Side-chain swaps at a nanobody interface

The target was a carboxypeptidase regulatory-like domain-containing protein from Oxalobacteraceae.

Target sequence: MQIPVAGAAPSEVTSGQATYISGGVGSDEAAEMKSMASRYALEVVSVVKTEPREEYTADFRILIRDKTGKTVVDAVSEGPFFLANLPDGSYQVEAIQNDLRKLQRVLIKKGTHQRLVFVWPR

Starting nanobody, numbered sequentially along the chain: QVQLAETGGGLVQPGGARTLSCAASESISNMVHVGWYRQAPGKPRELVAEIFSKGLIDYGDSLKGRFTISRDNAANTVNLQMNNLAPEDTALYYCNAVVDPDGNYRDYWGQGTQVTVSS

This is the structural model for those sequences.
Amino acid sequence: MQIPVAGAAPSEVTSGQATYISGGVGSDEAAEMKSMASRYALEVVSVVKTEPREEYTADFRILIRDKTGKTVVDAVSEGPFFLANLPDGSYQVEAIQNDLRKLQRVLIKKGTHQRLVFVWPR
Amino acid sequence: QVQLAETGGGLVQPGGARTLSCAASESISNMVHVGWYRQAPGKPRELVAEIFSKGLIDYGDSLKGRFTISRDNAANTVNLQMNNLAPEDTALYYCNAVVDPDGNYRDYWGQGTQVTVSS
């Protein structure tokens, strides 16, 4: 069981063949997540429609399923940025916030980087 | 289907400036976000800038404040102003638009416009 230490940098989690890290609450952590993004095959960014403009938002759930429908990631993001490495293949990325579900598909290939943005109503 | 057309590419001297324009076949105010990516030979495609429907802007990590994205709703374009260009900015620049008609996102890409910064 992992218990994050308050005020510590985000920690990478391993789940089967997937690894992921999330965070970006506050300007220093956001800059760190952005600088790390190119090391991961998948970057997921979460945004909420507020007035007068959108803002980054945390506490969304990410479900990543492979082409057979098997869930390979099921996590609650600890910040607006979620970064993952996954084996090559096609995936469905489902994001959930406040009972709303949104879906994007992505192809993971060695040497590429996929960036997905989910935008939520307020 | 959304069609995207990039213009403004070409050859530029180091230190120079250039504006790229992306014209969309549907109203950009109805899109989740519209933005610019670039891809240099042998490198992965990377975010340059994107603008969301209510005006949030996100810039790629290594652009050092040299690039500005803007939206012109009257012209239905998303424009990228690039200043102080350097050889590392040489790339094929793509317009990307994302729509969310039903929670199942769809994305569209233009064919790209080449920007070449010669030394």

All structures and binding outcomes here were computed, not measured.

The predicted effect of F52Y/S53Y was much weaker binding than that of the starting design, which served as the reference. In the binder's CDR2, Phe52 had rested against target Val47, Glu54, Val117 and Val119, while Ser53 hydrogen-bonded to Glu54. The variant could not be docked reliably. An added hydroxyl beside the valines or a bulky ring at position 53 could have been responsible.

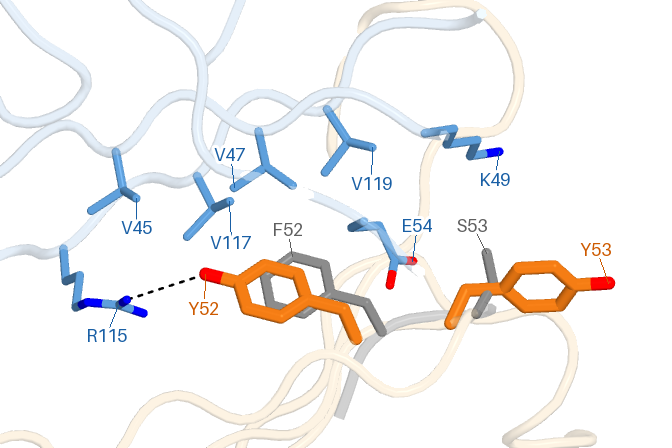
F52Y/S53Y near target Val47, Glu54, Val117 and Val119, with old side chains gray, new ones orange and target residues blue. Throughout, dashed lines are the polar contacts of just the one model drawn; some don't hold up in repeat predictions, and the text doesn't count them.

With F52D/K54Q, the binder was predicted to hold the target far less firmly. Asp52 replaced a ring suited to the target's valines with a negative charge, and Gln54 gave up the charge that binder Lys54 had paired with target Glu51. No dependable pose emerged, so the new contacts were unknown.

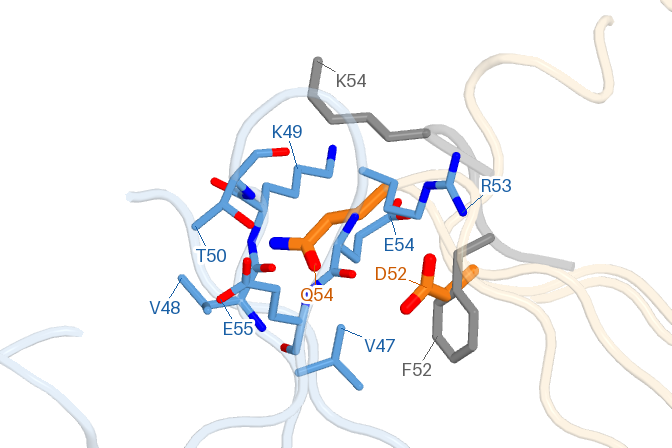
F52D/K54Q laid onto the earlier design's pose, near target Val47, Lys49, Arg53 and Glu54.

If tested, K54L/V98I would be expected to come out ahead of the reference. Binder Leu54 lost the salt bridge to target Glu51 but still lay against Lys49, Arg53 and Glu54, plausibly suiting the hydrocarbon stretches of those side chains. In CDR3, Ile98 reached target Val117, which the shorter valine had not steadily touched. Target Arg115 also gained binder Tyr37 as a partner while losing binder Asp58. Both swaps were carried forward.

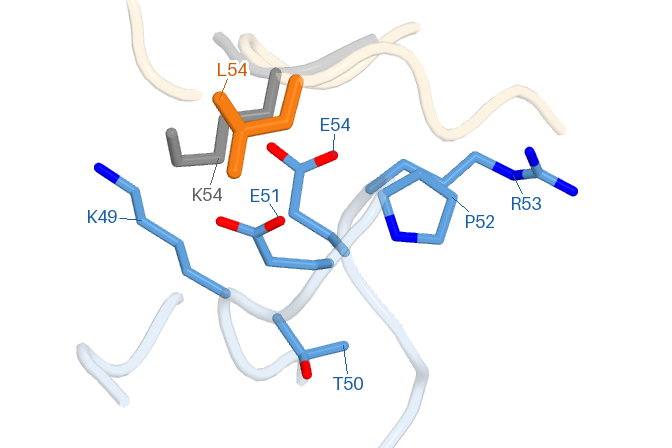
K54L beside target Lys49, Glu51, Arg53 and Glu54.

Between S53K/D107N and the reference, the predicted advantage went to the variant. Binder Lys53 kept the backbone hydrogen bond to target Glu54 but lost the one made by the serine side chain. Asn107 in CDR3 only grazed target Gln104. These contacts hardly explained the gain, though a more favorable charge near Glu54 may have helped. This variant became the reference.

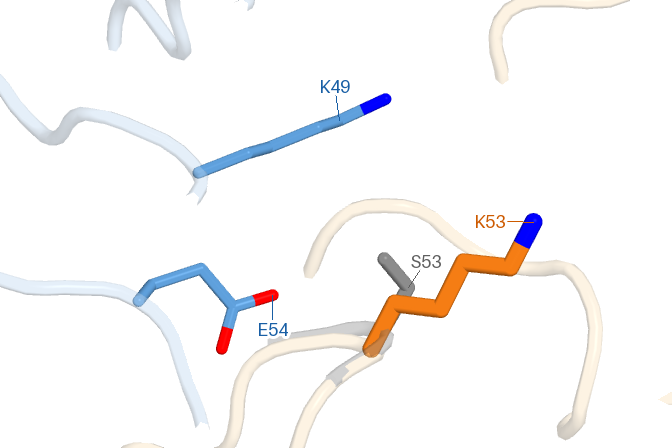
S53K beside target Lys49 and Glu54.

L54Q/Y59S was predicted to weaken affinity. Binder Gln54 gained a hydrogen bond to the backbone of target Thr50 but no longer leaned on Lys49. Binder Ser59 lost the backbone hydrogen bond that Tyr59 had made with Lys34, on a target helix. Either loss might have outweighed the new bond.

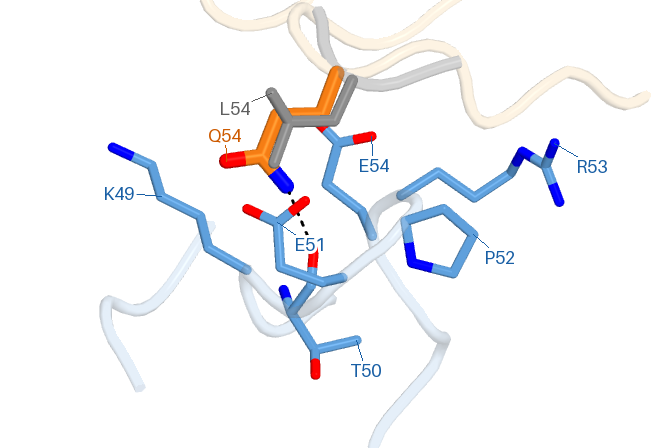
L54Q beside target Lys49, Thr50, Arg53 and Glu54.

The likely effect of F52G/L54I was a large drop in predicted binding. Glycine removed the binder's entire ring from the target's valine patch, while isoleucine moved a branch closer to the backbone at position 54. The model found no convincing placement. The missing ring seemed the likelier cause, although the swaps were not separated.

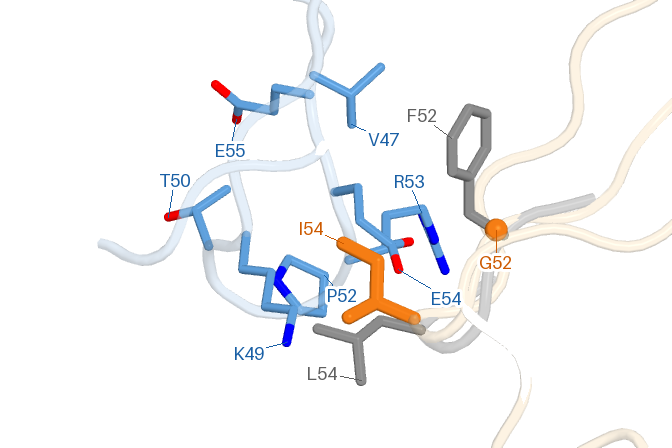
F52G/L54I laid onto the earlier design's pose, near target Val47, Lys49, Arg53 and Glu54.

With Y105D, the modelled binder held the target more firmly. In the reference, Tyr105 of CDR3 had hydrogen-bonded to the backbone of target Val119. Asp105 instead formed a salt bridge with target Lys102, which also paired with binder Asp100. A second negative charge by this lysine was apparently worth more than the tyrosine's bond, and the swap was kept.

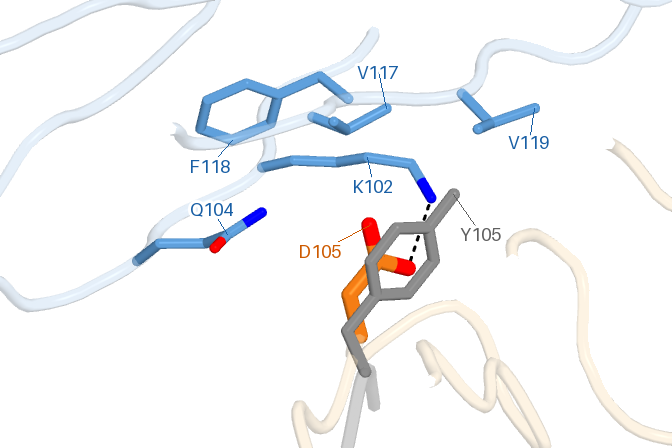
Y105D near target Lys102, Gln104, Phe118 and Val119.

In a test, I98V would be expected to fall behind the reference. Returning the binder to valine removed one carbon and, with it, the steady contact with target Val117. Because this swap came alone, it showed that Ile98 contributed to the prediction, probably by reaching that nonpolar neighbor.

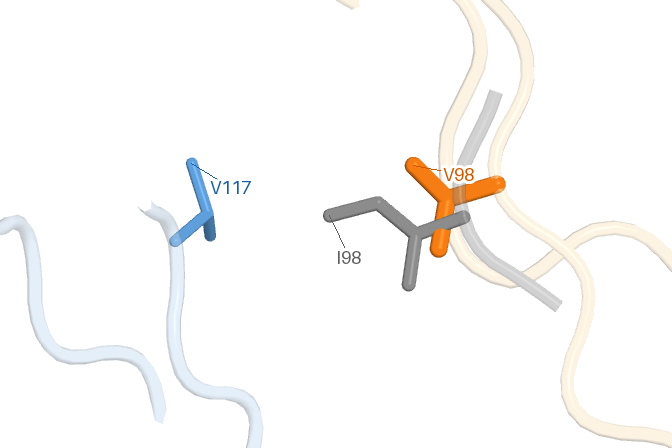
I98V beside target Val117.

Comparing V32I/E50H with the reference gave the reference a large predicted advantage. Binder Ile32 in CDR1 touched target Val119 just as valine had. His50 in CDR2 hydrogen-bonded to target Tyr56 and Arg115 but lacked the salt bridge that Glu50 had made with the arginine. A mostly neutral histidine is a poor substitute for that charge, making it the main suspect, although binder Tyr59 also lost its bond to target Lys34.

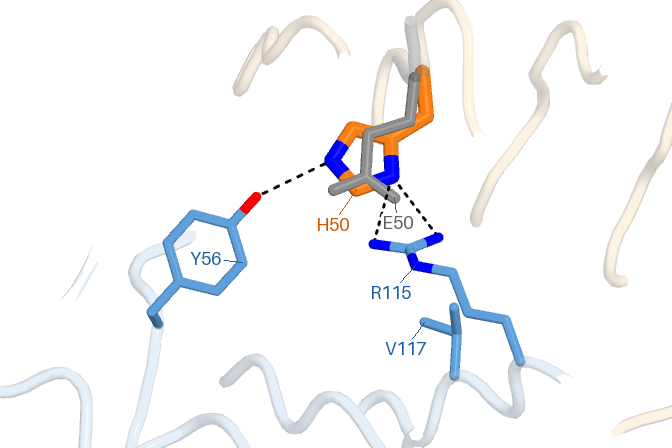
E50H near target Tyr56, Arg115 and Val117.

G103D was predicted to leave affinity about where it was. Gly103 in CDR3 had only brushed target Lys102, and Asp103 found no lasting partner. Binder Pro101 gained contacts with target Gln104 and Val119, while losses included the salt bridge from binder Asp100 to Lys102. These shifts may have cancelled out, and the swap was not kept.

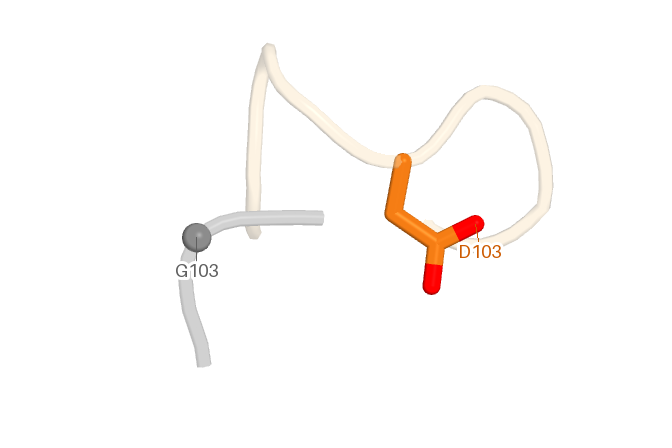
G103D with the old binder laid onto the new pose, and no target residue close enough to be drawn.

The expected effect of F52Y/I98L was much weaker binding. Binder Tyr52 touched the same four target residues as phenylalanine, but Leu98 scarcely reached Val117, and binder Glu50 lost its hydrogen bond to target Tyr56. Leucine's different branching probably fitted less well. The tyrosine hydroxyl may also have been costly in nonpolar surroundings, even with the ring's contacts preserved.

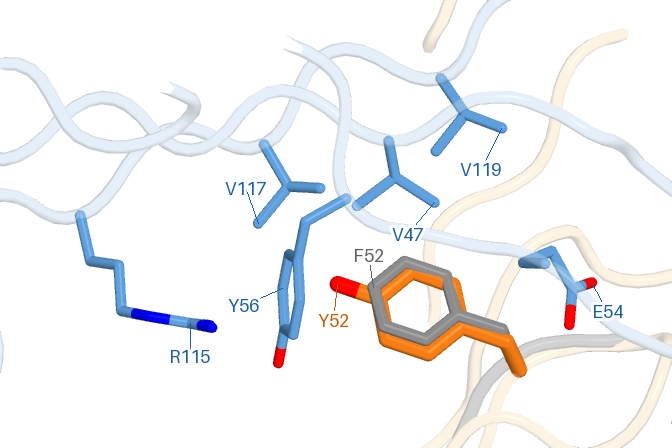
F52Y among target Val47, Glu54, Val117 and Val119.

With F52L/I98V, the predicted hold on the target was far looser. Binder Leu52 kept target Val47 and Glu54 but fell short of Val117 and Val119, and Val98 also let go of Val117. The drop exceeded that of I98V alone, suggesting that position 52 needed the reach of a ring as well as nonpolar character.

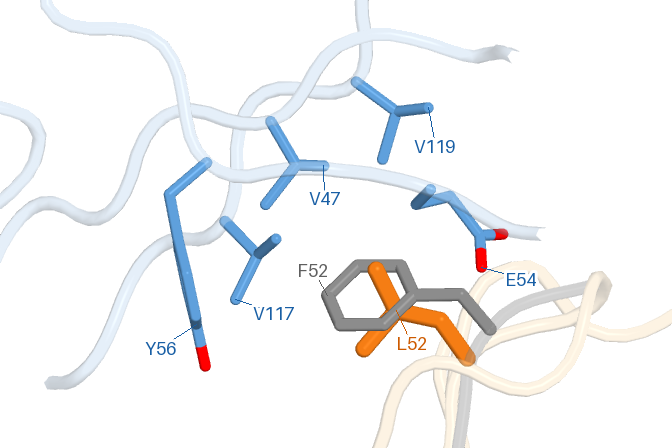
F52L near target Val47, Glu54, Val117 and Val119.

If tested, K53H/L56Y would be expected to trail the reference. Binder His53 retained the backbone bond to target Glu54. Leu56 in CDR2 had lain along target Glu54, Glu55 and Tyr56, and the tyrosine replacing it traded Glu55 for Arg53. Binder Glu50 and Tyr59 lost their hydrogen bonds to target Tyr56 and Lys34, respectively. The ring may have shifted the fit, but reduced charge at position 53 could also have mattered.

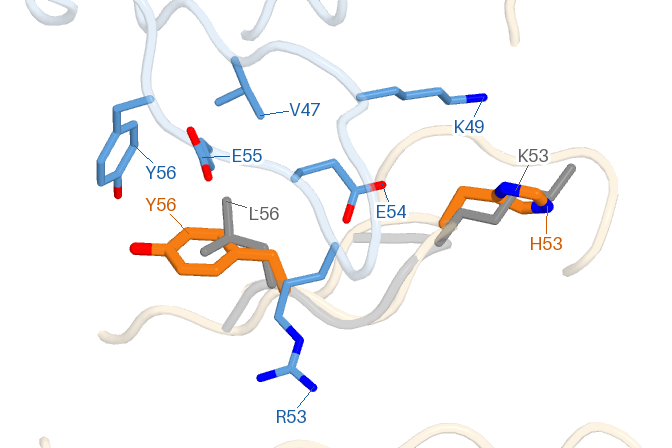
K53H/L56Y near target Arg53, Glu54, Glu55 and Tyr56.

Set against L56K/D100W, the reference had a large predicted advantage. Binder Lys56 exchanged target Glu55 for Val47 and formed no salt bridge. Trp100 rested on target Lys102 and Pro121 but could not replace the charge pairing between Asp100 and that lysine. Binder Glu50 and Tyr59 again lost their hydrogen bonds, so the cost could not be assigned to one swap.

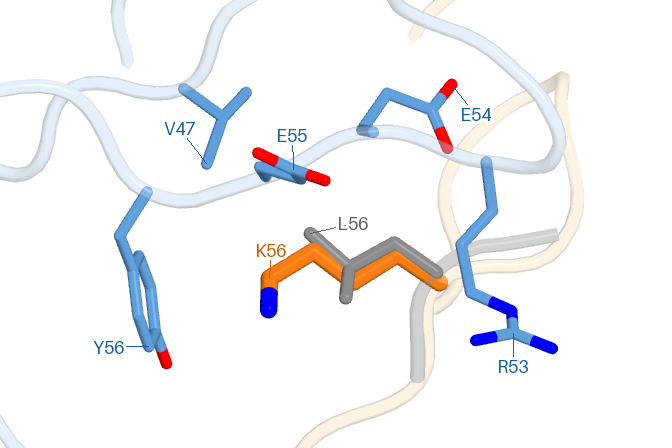
L56K near target Val47, Glu54, Glu55 and Tyr56.

L54N/R106V was predicted to reduce affinity. Like glutamine before it, binder Asn54 bonded to the backbone of target Thr50 and gave up contact with Lys49. Position 106 in CDR3 had no steady partner before or after. The repeated pattern suggested that nonpolar packing served position 54 better than an extra hydrogen bond.

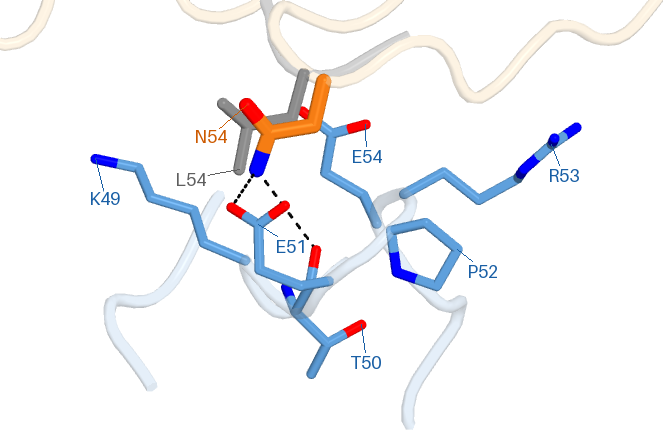
L54N beside target Lys49, Thr50, Arg53 and Glu54.

The likely effect of L56G, as modelled, was weaker binding. Binder Gly56 preserved the backbone bond to target Glu54 but had no side chain to lay along Glu54, Glu55 and Tyr56. Binder Pro44 and Tyr59 also lost contact with target Thr112 and Lys34, respectively. This lone swap supported a role for leucine's packing, though glycine's flexibility may have contributed.

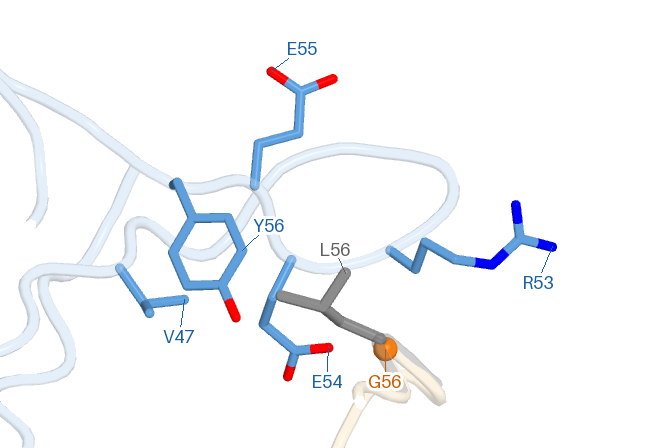
L56G near target Glu54, Glu55 and Tyr56.

With F52D/D105E, the binder was predicted to hold the target much less firmly, and no trustworthy pose was found. Binder Glu105 kept the charge that had paired with target Lys102, on a longer side chain. Asp52 was the more drastic change and the probable cause, since a carboxylate would suit neither the target's valines nor its Glu54.

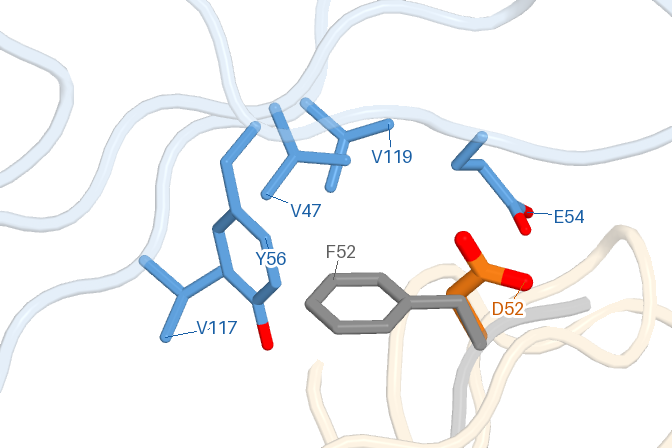
F52D laid onto the earlier design's pose, near target Val47, Glu54, Val117 and Val119.

The best design overall carried S53K/K54L/V98I/Y105D/D107N. It was predicted to bind far better than the starting nanobody, with a confidently modelled interface in which binder Asn107 hydrogen-bonded to target Gln104.

Final sequence: QVQLAETGGGLVQPGGARTLSCAASESISNMVHVGWYRQAPGKPRELVAEIFKLGLIDYGDSLKGRFTISRDNAANTVNLQMNNLAPEDTALYYCNAIVDPDGNDRNYWGQGTQVTVSS

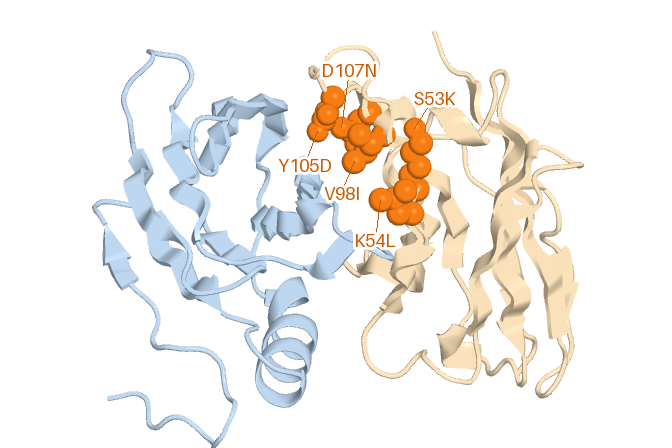
The whole final complex, with the target pale blue, the binder pale orange and side chains that differ from the start shown as orange spheres.

The predictions favored nonpolar cover for the target's strand residues Val47, Val117 and Val119. Binder Phe52 spanned all three, Ile98 and His33 met Val117, and Val32 met Val119. Every variant that replaced Phe52 fared far worse, although each carried a second swap. Along the target strand at Glu54, the favored arrangement was backbone hydrogen bonding from binder positions 53 to 56, with lysine at 53 and leucines at 54 and 56 lying against neighboring target side chains.

Around that core, the predictions favored acids facing the target's positive charges: binder Glu50 at Arg115, Asp58 at Lys34, and Asp100 and Asp105 at Lys102. Binder Tyr37 and Tyr59 added hydrogen bonds to Arg115 and Lys34, respectively. The changes to avoid, on this computed evidence, were shrinking or adding polarity to binder position 52, shortening or rebranching Ile98, replacing either leucine with a polar residue, stripping the side chain from position 56, and giving up the acids at 50 and 100.